Side-chain changes in a minibinder modelled against Zygosaccharomyces Fmp46p

The site on Fmp46p, a protein from Zygosaccharomyces, posed a mixed chemical problem. It offered the edge of a β-strand, with backbone groups available for hydrogen bonding, beside a helix and a patch of leucines ringed by charged and polar side chains. A binder had to cover the nonpolar surface without stripping water from polar groups and leaving them unpaired.

Target sequence: MSLFRSLQHQPRVITLFTHSLQQNSSQRILESLRANTSGEFKLELVSKFPTLDQLRYMQSVNPTILLAQVPNVKSLLAKPSHDSIFHSELEKCVKGGQWNPSSSMWVDWEKQRMGNERYE

Starting sequence of the 70-residue minibinder: SDEEAKRLVEVLNSLLDWLKDNDYTVESIIIDMPSDGDGIIEIEAYVKDEKGRKKYLYGRAILLADEEQQ

Predicted complex (target, then binder):
């Protein structure tokens, strides 16, 4: 199910994509999300690779951050939406060189913002 | 608040440790974050057990208390 379909009548959603929630970058993002958010929102923690629709959105928002997190994003954007990569665990994607293990990526879908450092 | 942020991380790490100890693989976790920081959050975990069966786990946590329930 695409996250975009559910946003029409939902609270603001922020998604954290991470292969390891316990790594320092993930924990700093989590702390900053709570510390720097004044409104109600849903925090989604995802250990699976983004869907093709999510990658397309991220490419439109910040292609530099996306490329840093997903080195082969250009080739992935050309794949069909049912490709097995879009069902894959991020830990396995790290081993395959498809996910950068040194950082995690947050996406604020409503505000059209994304990053791999503290949420500001 | 900074205290709530630290408690959130502590709650999530405890939940993740418990899930790992019970052979669950996490697919997603959804947390309702209240706007005024009342300290009560709702946590939903969509996981798979060791046989690959999908499970749904639900709990509430208090970010401003000494103990949380999963």

All structures and outcomes described here were computed, not measured, and remain plausible but untested predictions.

In the starting model, the binder's first strand lay along the target's strand, with binder I29, I31 and M33 forming backbone hydrogen bonds to target L45, L43 and F41, respectively. The binder's first helix covered the adjacent surface, from target R34 to L21. Each round altered the best design so far, and all changes refer to binder positions.

Round 1. A5G was predicted to bind better. In the binder's first helix, A5 had rested against target E31, whereas glycine only grazed target E31, R34 and A35. Binder L16 gained contact with target Q22, and binder D32 ceased to pack against target K42. Glycine usually costs helix stability, but removing the methyl group may have let this helix settle more comfortably on the target. The change was carried forward.

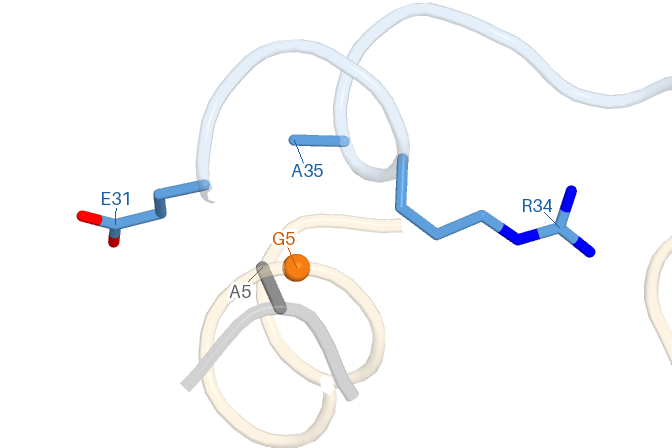
A5G beside target E31, R34 and A35, with the old side chain in gray, the new one in orange and target residues in blue. Throughout, dashed lines are the polar contacts of just the one model drawn; some don't hold up in repeat predictions, and the text doesn't count them.

Round 2. D36V left predicted affinity about the same. This loop residue formed a backbone hydrogen bond with target S38 in both versions, and valine added packing against the same serine. A little extra contact with a small polar residue apparently offered no advantage, and D36 was retained.

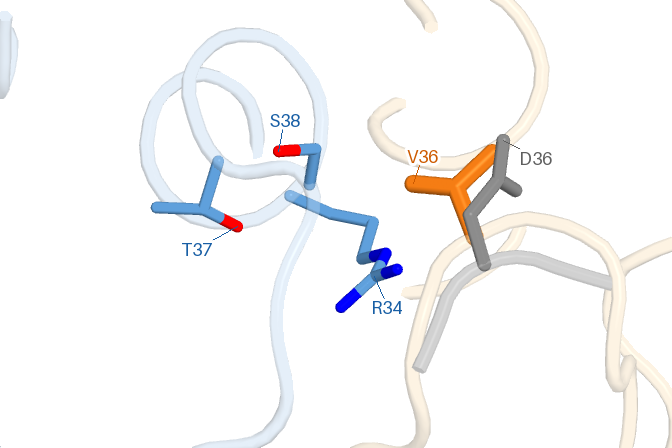
D36V with target R34, T37 and S38.

Round 3. The calculation was indifferent to K6R. Lysine and arginine both lay against target E31 from the first helix, as might be expected of two long, positively charged side chains beside a glutamate. The change was not kept.

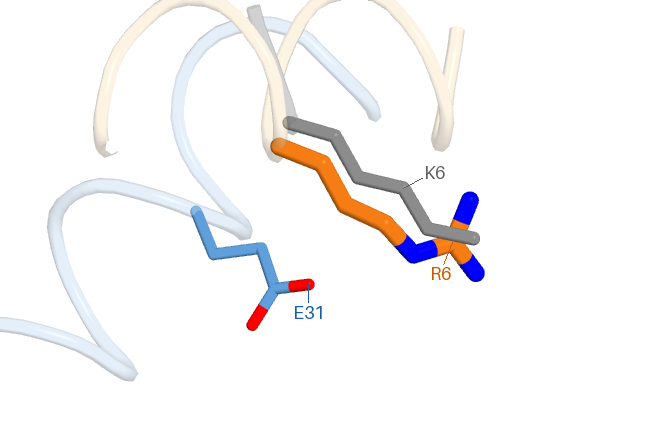
K6R next to target E31.

Round 4. E27D and I31Y, made together, were predicted to bind worse. In the first strand, the shorter D27 lost the hydrogen bond to target S47 while remaining near the like charge of target E89. Y31 preserved the backbone pairing and packing with target L43, reached target F41 and R34, and hydrogen-bonded to that arginine. Binder S1 and L8 also gained contacts, but binder P34 lost its hydrogen bond to target R34. Either the shortened acid or the bulky ring could have been responsible, and both were discarded.

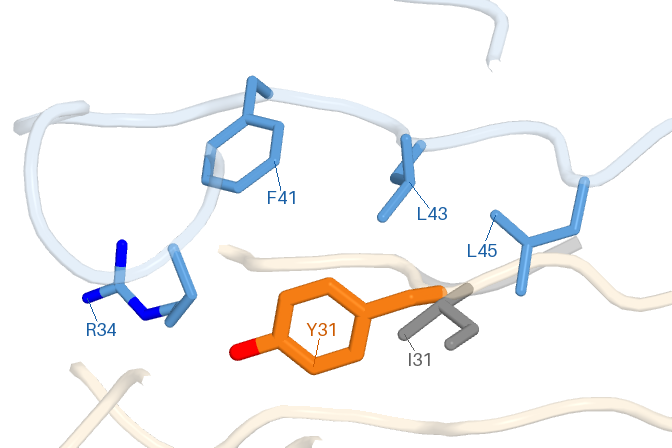
I31Y among target R34, F41, L43 and L45.

Round 5. Predicted affinity decreased with I29Y. Tyrosine maintained isoleucine's backbone hydrogen bonding and packing with target L45 and extended to target L21. Binder I31 gained contact with target L45, while binder I30 lost contact with target K42. A rigid aromatic ring may have fitted these leucines less well than a compact aliphatic group, although the contacts alone did not establish this. I29 stayed.

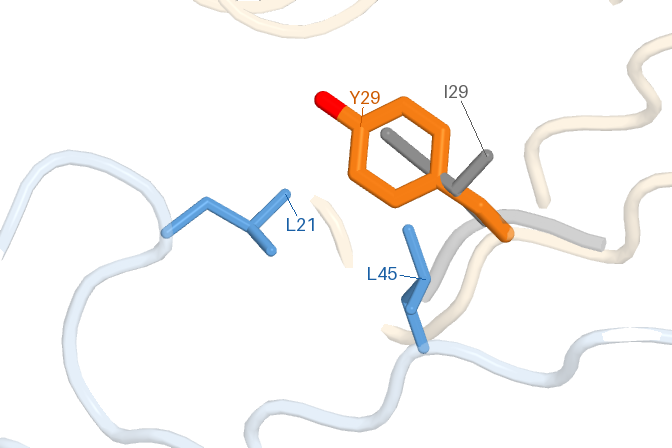
I29Y with target L21 and L45.

Round 6. I30M made no appreciable difference to predicted binding. Isoleucine at this strand position had leaned on target K42, and methionine spanned both K42 and E44 of the target. Extra nonpolar contact probably counted for little on this charged face of the strand, and the change was set aside.

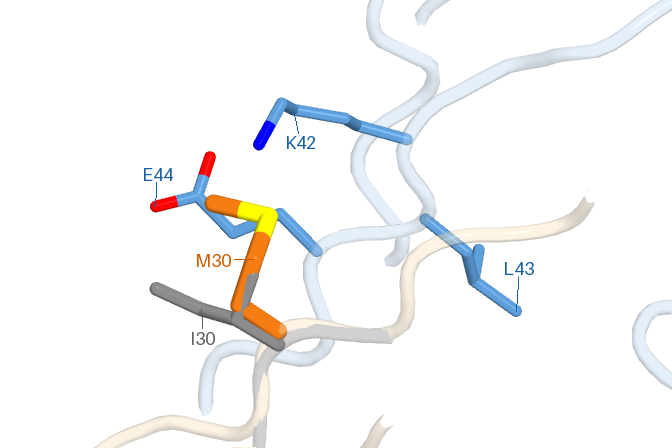
I30M across from target K42, L43 and E44.

Round 7. K48N was neither favored nor disfavored. Binder position 48, in the second strand, made no persistent contact with the target as either lysine or asparagine, which was consistent with the result. The best design so far still differed from the start only by A5G.

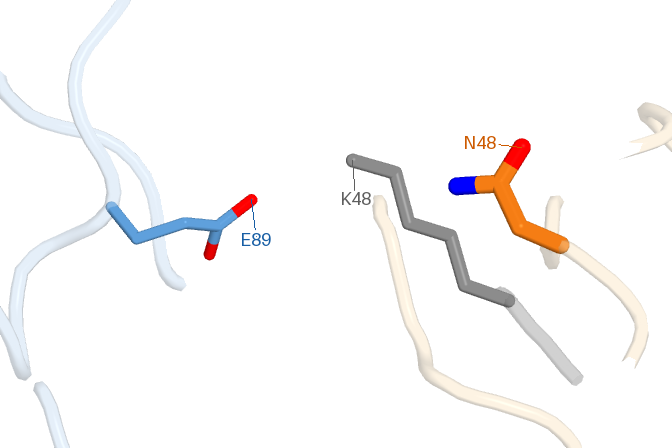
The binder change K48N, shown with target E89.

Round 8. Predicted affinity increased with V26W. Valine, in the first strand, had only brushed target S47. Tryptophan packed against target T18, L21, L45, V46 and S47 and formed a hydrogen bond to S47 involving the backbone. Next door, binder E27 gained a salt bridge with target K48, though binder D17 lost a hydrogen bond to target Q22. The broad indole ring probably covered a largely nonpolar patch beyond valine's reach. W26 was carried forward.

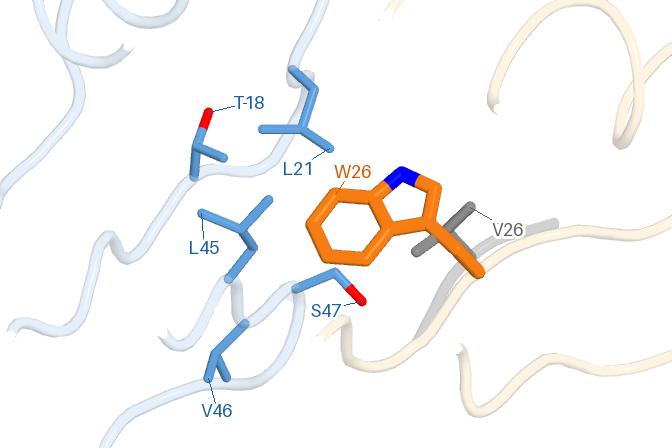
V26W with target T18, L21, L45, V46 and S47.

Round 9. E27A was predicted to bind far worse. Glutamate had hydrogen-bonded with target S47, including a backbone-to-backbone bond, and had both packed against and formed a salt bridge with target K48. Alanine retained only a glancing contact with S47, and binder D36 also lost its contacts with target S38. The polar network around E27 appeared to be worth much more than any relief from the nearby negative charge of target E89. E27 was retained.

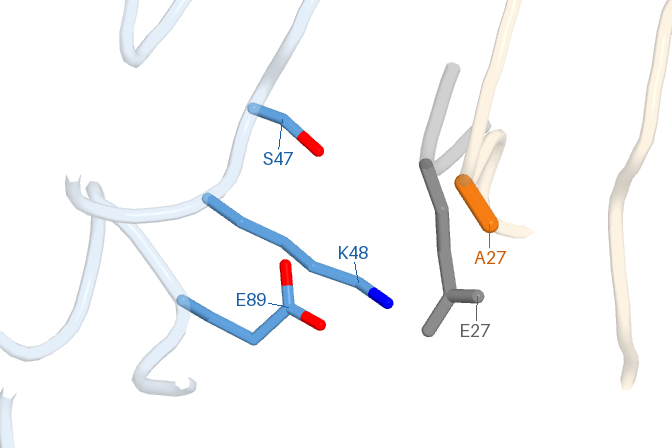
E27A near target S47, K48 and E89.

Round 10. M33F had little effect on predicted affinity. At the end of the first strand, phenylalanine preserved the packing on target R34 and F41 and the backbone pairing with F41, and added target L43. Neighboring contacts shifted, with losses that included the salt bridge from binder D32 to target K42 and the hydrogen bond from binder P34 to target R34. Gains and losses may have cancelled, and M33 stayed.

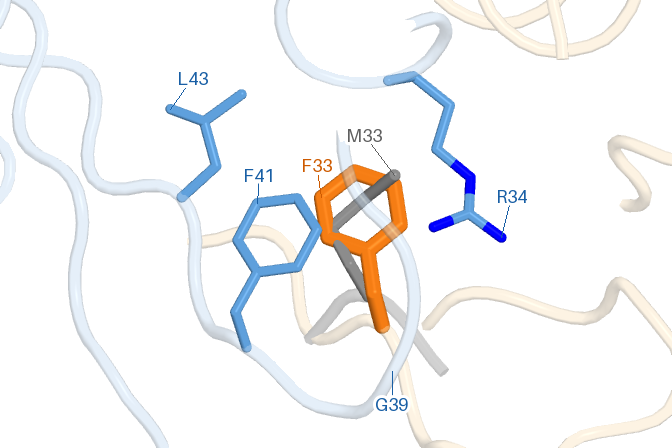
M33F with target R34, G39, F41 and L43.

Round 11. M33E was predicted to bind about as well as the best design so far. Glutamate exchanged methionine's packing, and its backbone pairing with target F41, for a salt bridge with target R34. Binder L8 and L63 came against that arginine, while binder P34 and D36 lost their hydrogen bonds to the target. Position 33 thus seemed to accept either nonpolar packing or charge pairing, with no clear preference. The change was not adopted.

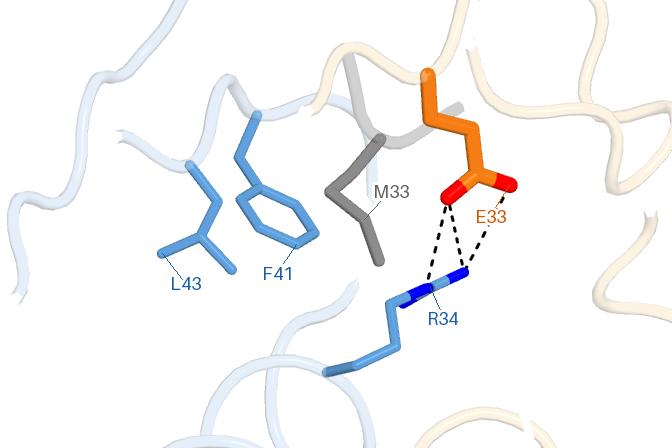
M33E with target R34, F41 and L43.

Round 12. E4Q was neutral in the calculation. Glutamate in the first helix had packed against target R34 and formed a salt bridge with it, whereas glutamine scarcely reached it. That ion pair probably contributed little, as is common when water competes for both charges. E4 remained in place.

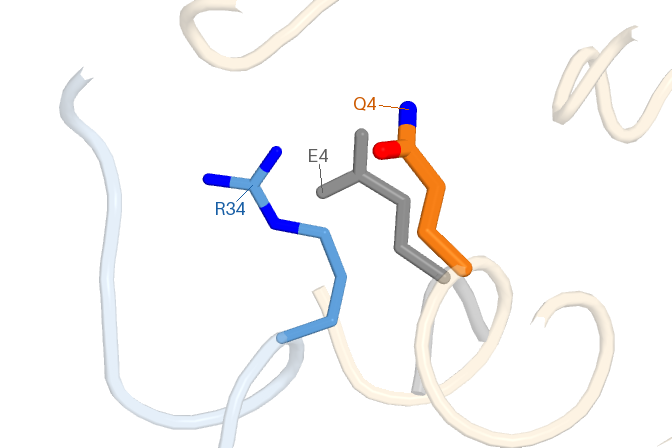
E4Q beside target R34.

Round 13. The pair W26L and I29F was disfavored by the calculation. Leucine held the hydrogen bond to target S47 but gave up all of tryptophan's packing. F29 remained paired with and packed on target L45 and reached target L21, much as tyrosine had in round 5. Earlier rounds made both the loss of the indole and the ring at position 29 plausible causes, but their shares could not be separated. Neither change was kept.

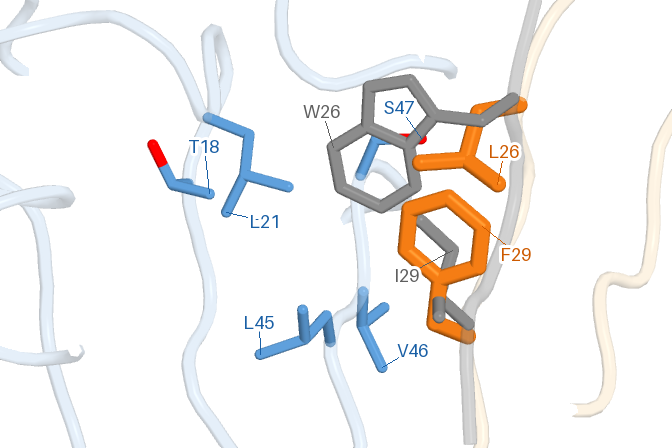
W26L and I29F with target T18, L21, L45, V46 and S47.

Round 14. E4Y with S35R left predicted binding essentially unchanged. Y4 lay against target R34 without the former salt bridge. In the loop after the first strand, S35 had only skimmed the target, whereas R35 packed on target G39 and E40. Binder I30 and D36 lost contact with target K42 and S38, respectively. The result again suggested that position 4 did not need a charge, and neither change was carried forward.

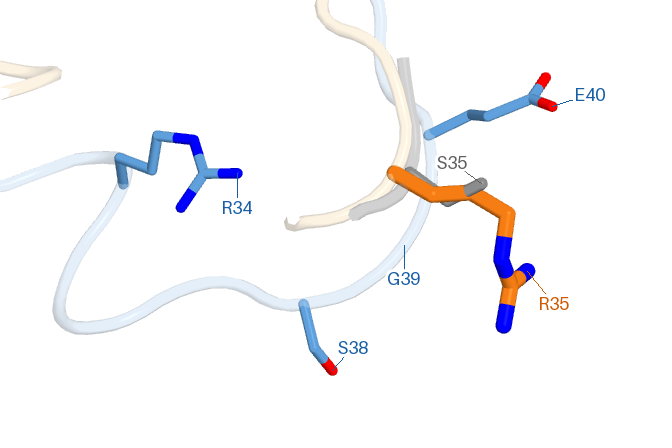
S35R near target R34, S38, G39 and E40.

Round 15. Together, S1L and S35F were expected to hurt binding. The binder's N-terminal serine had lightly touched target R34 and A35, but leucine found no lasting partner. F35 rested on target G39, and binder D36 lost its contacts with target S38. Both changes placed nonpolar groups in mostly polar surroundings, where they may have been poorly buried, though neither was tested alone. The pair was discarded.

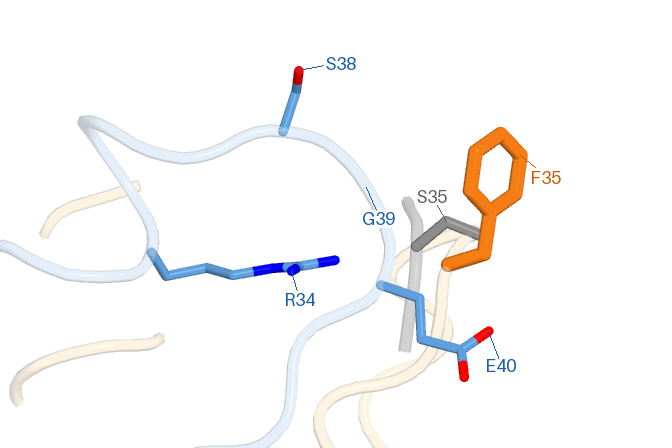
S35F near target R34, S38, G39 and E40.

Round 16. With S1Y and W26V, predicted affinity decreased sharply. Y1 lost serine's light contact with the target, and V26 gave up the indole's packing to lie just within reach of target S47. Binder E27 also lost its hydrogen bonds to target S47 and its packing on target K48, although binder D17 regained its bond to target Q22. Read with round 8, this suggested that tryptophan both covered its own patch and helped position its neighbor. An added cost from S1Y could not be excluded, and both changes were dropped.

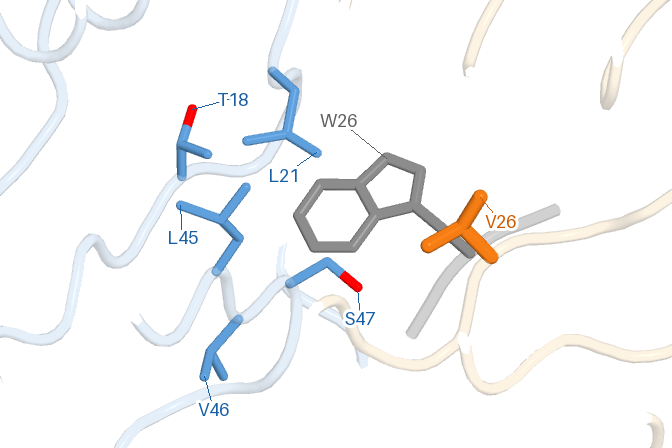
W26V with target T18, L21, L45, V46 and S47.

Round 17. D32S and S35D produced no clear shift in predicted affinity. Serine at strand position 32 gave up the salt bridge with target K42, while D35 settled against target G39. Binder D36 again lost target S38, a loss seen in both neutral and disfavored designs and therefore unlikely to be decisive. This end of the interface appeared tolerant of polar substitutions, and the best design so far stood.

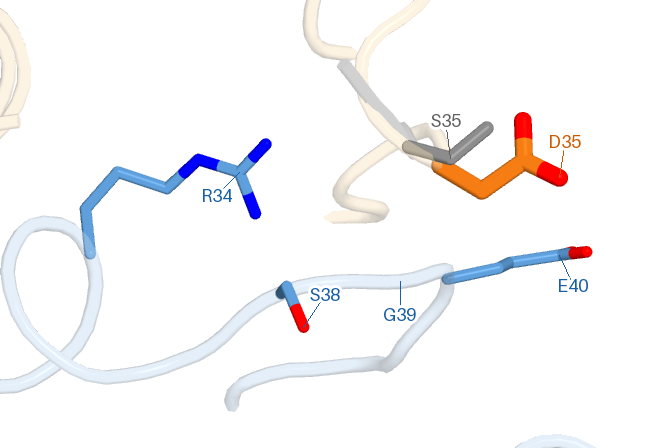
S35D near target R34, S38, G39 and E40.

Round 18. The combination of L16A and S28K was favored by the calculation. In the first strand, S28 had made only marginal contact with target L45, whereas lysine lay along target E44 and formed a salt bridge with it. In the helix, alanine lost leucine's contact with target L21 but still touched target Q22. Binder D17 and K20 gained hydrogen bonds to that glutamine, and binder V9 met target Q27. The new charge pair, a closer seating of the helix, or both could have accounted for the gain. The two changes were carried forward together.

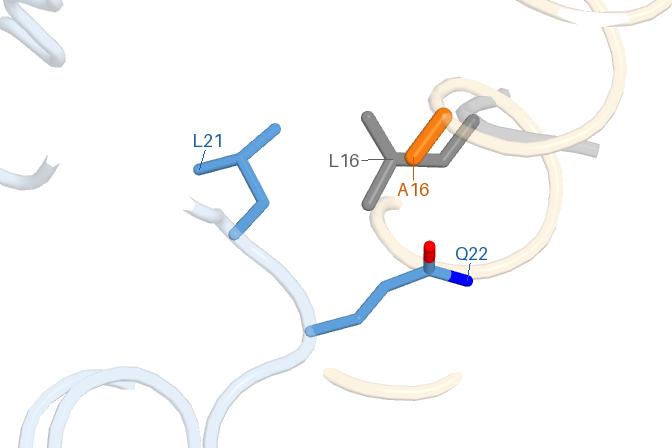
L16A beside target L21 and Q22.

Round 19. L8F was expected neither to help nor to hurt. Leucine in the first helix had only grazed target L30 and L43, and phenylalanine packed on both and on target R34. However, binder K6, V9 and L12 lost their contacts with target E31, Q27 and L45, respectively. The larger ring may have gained its contacts by displacing the rest of the helix, and L8 was retained.

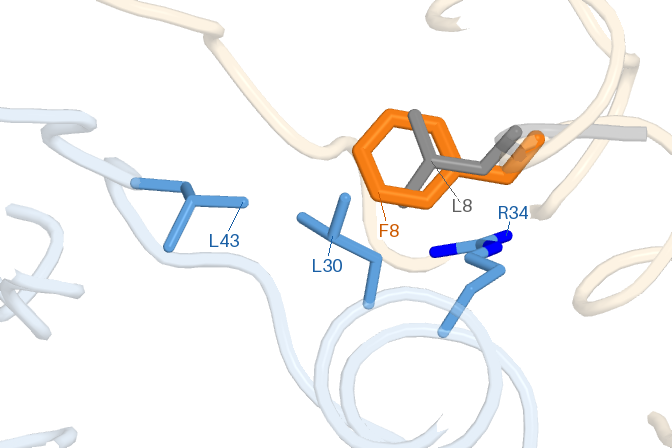
L8F among target L30, R34 and L43.

The best design overall came from round 18 and carried A5G, L16A, V26W and S28K. It was predicted to bind far better than the starting design, and its interface was modelled with confidence.

Final sequence: SDEEGKRLVEVLNSLADWLKDNDYTWEKIIIDMPSDGDGIIEIEAYVKDEKGRKKYLYGRAILLADEEQQ

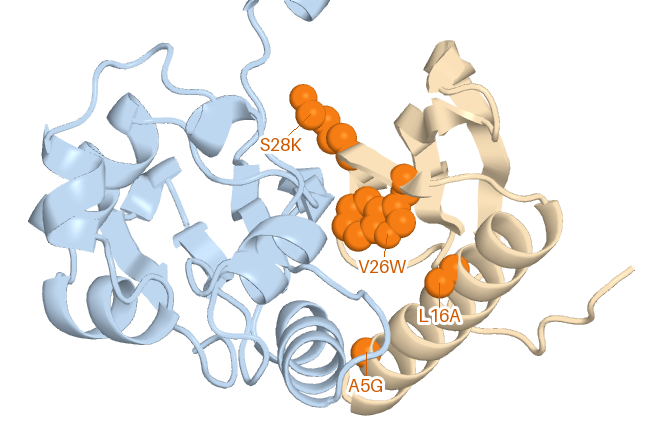
The whole final complex, with the target in pale blue, the binder in pale orange and side chains that differ from the start as orange spheres.

Taken together, the predictions favored a binder that paired its strand with the target's and anchored it near target S47. That anchor called for a large aromatic side chain at binder position 26, where tryptophan reached target L21 and L45, and for glutamate at position 27, facing target S47 and K48. Compact aliphatic residues at binder positions 29 and 31 suited target L45 and L43. In the binder's helix, glycine was favored at position 5, and alanine at 16 was favored jointly with a strand lysine at 28 opposite target E44.

The predictions argued against shrinking binder W26 or E27 and against an aromatic ring at position 29. Tyrosine at 31, phenylalanine at 35 and bulky residues at position 1 appeared only in disfavored pairs, so the case against each was less certain. Binder positions 4, 6, 8, 30, 32, 33, 36 and 48 tolerated the substitutions tried, and added contact there did not raise predicted affinity.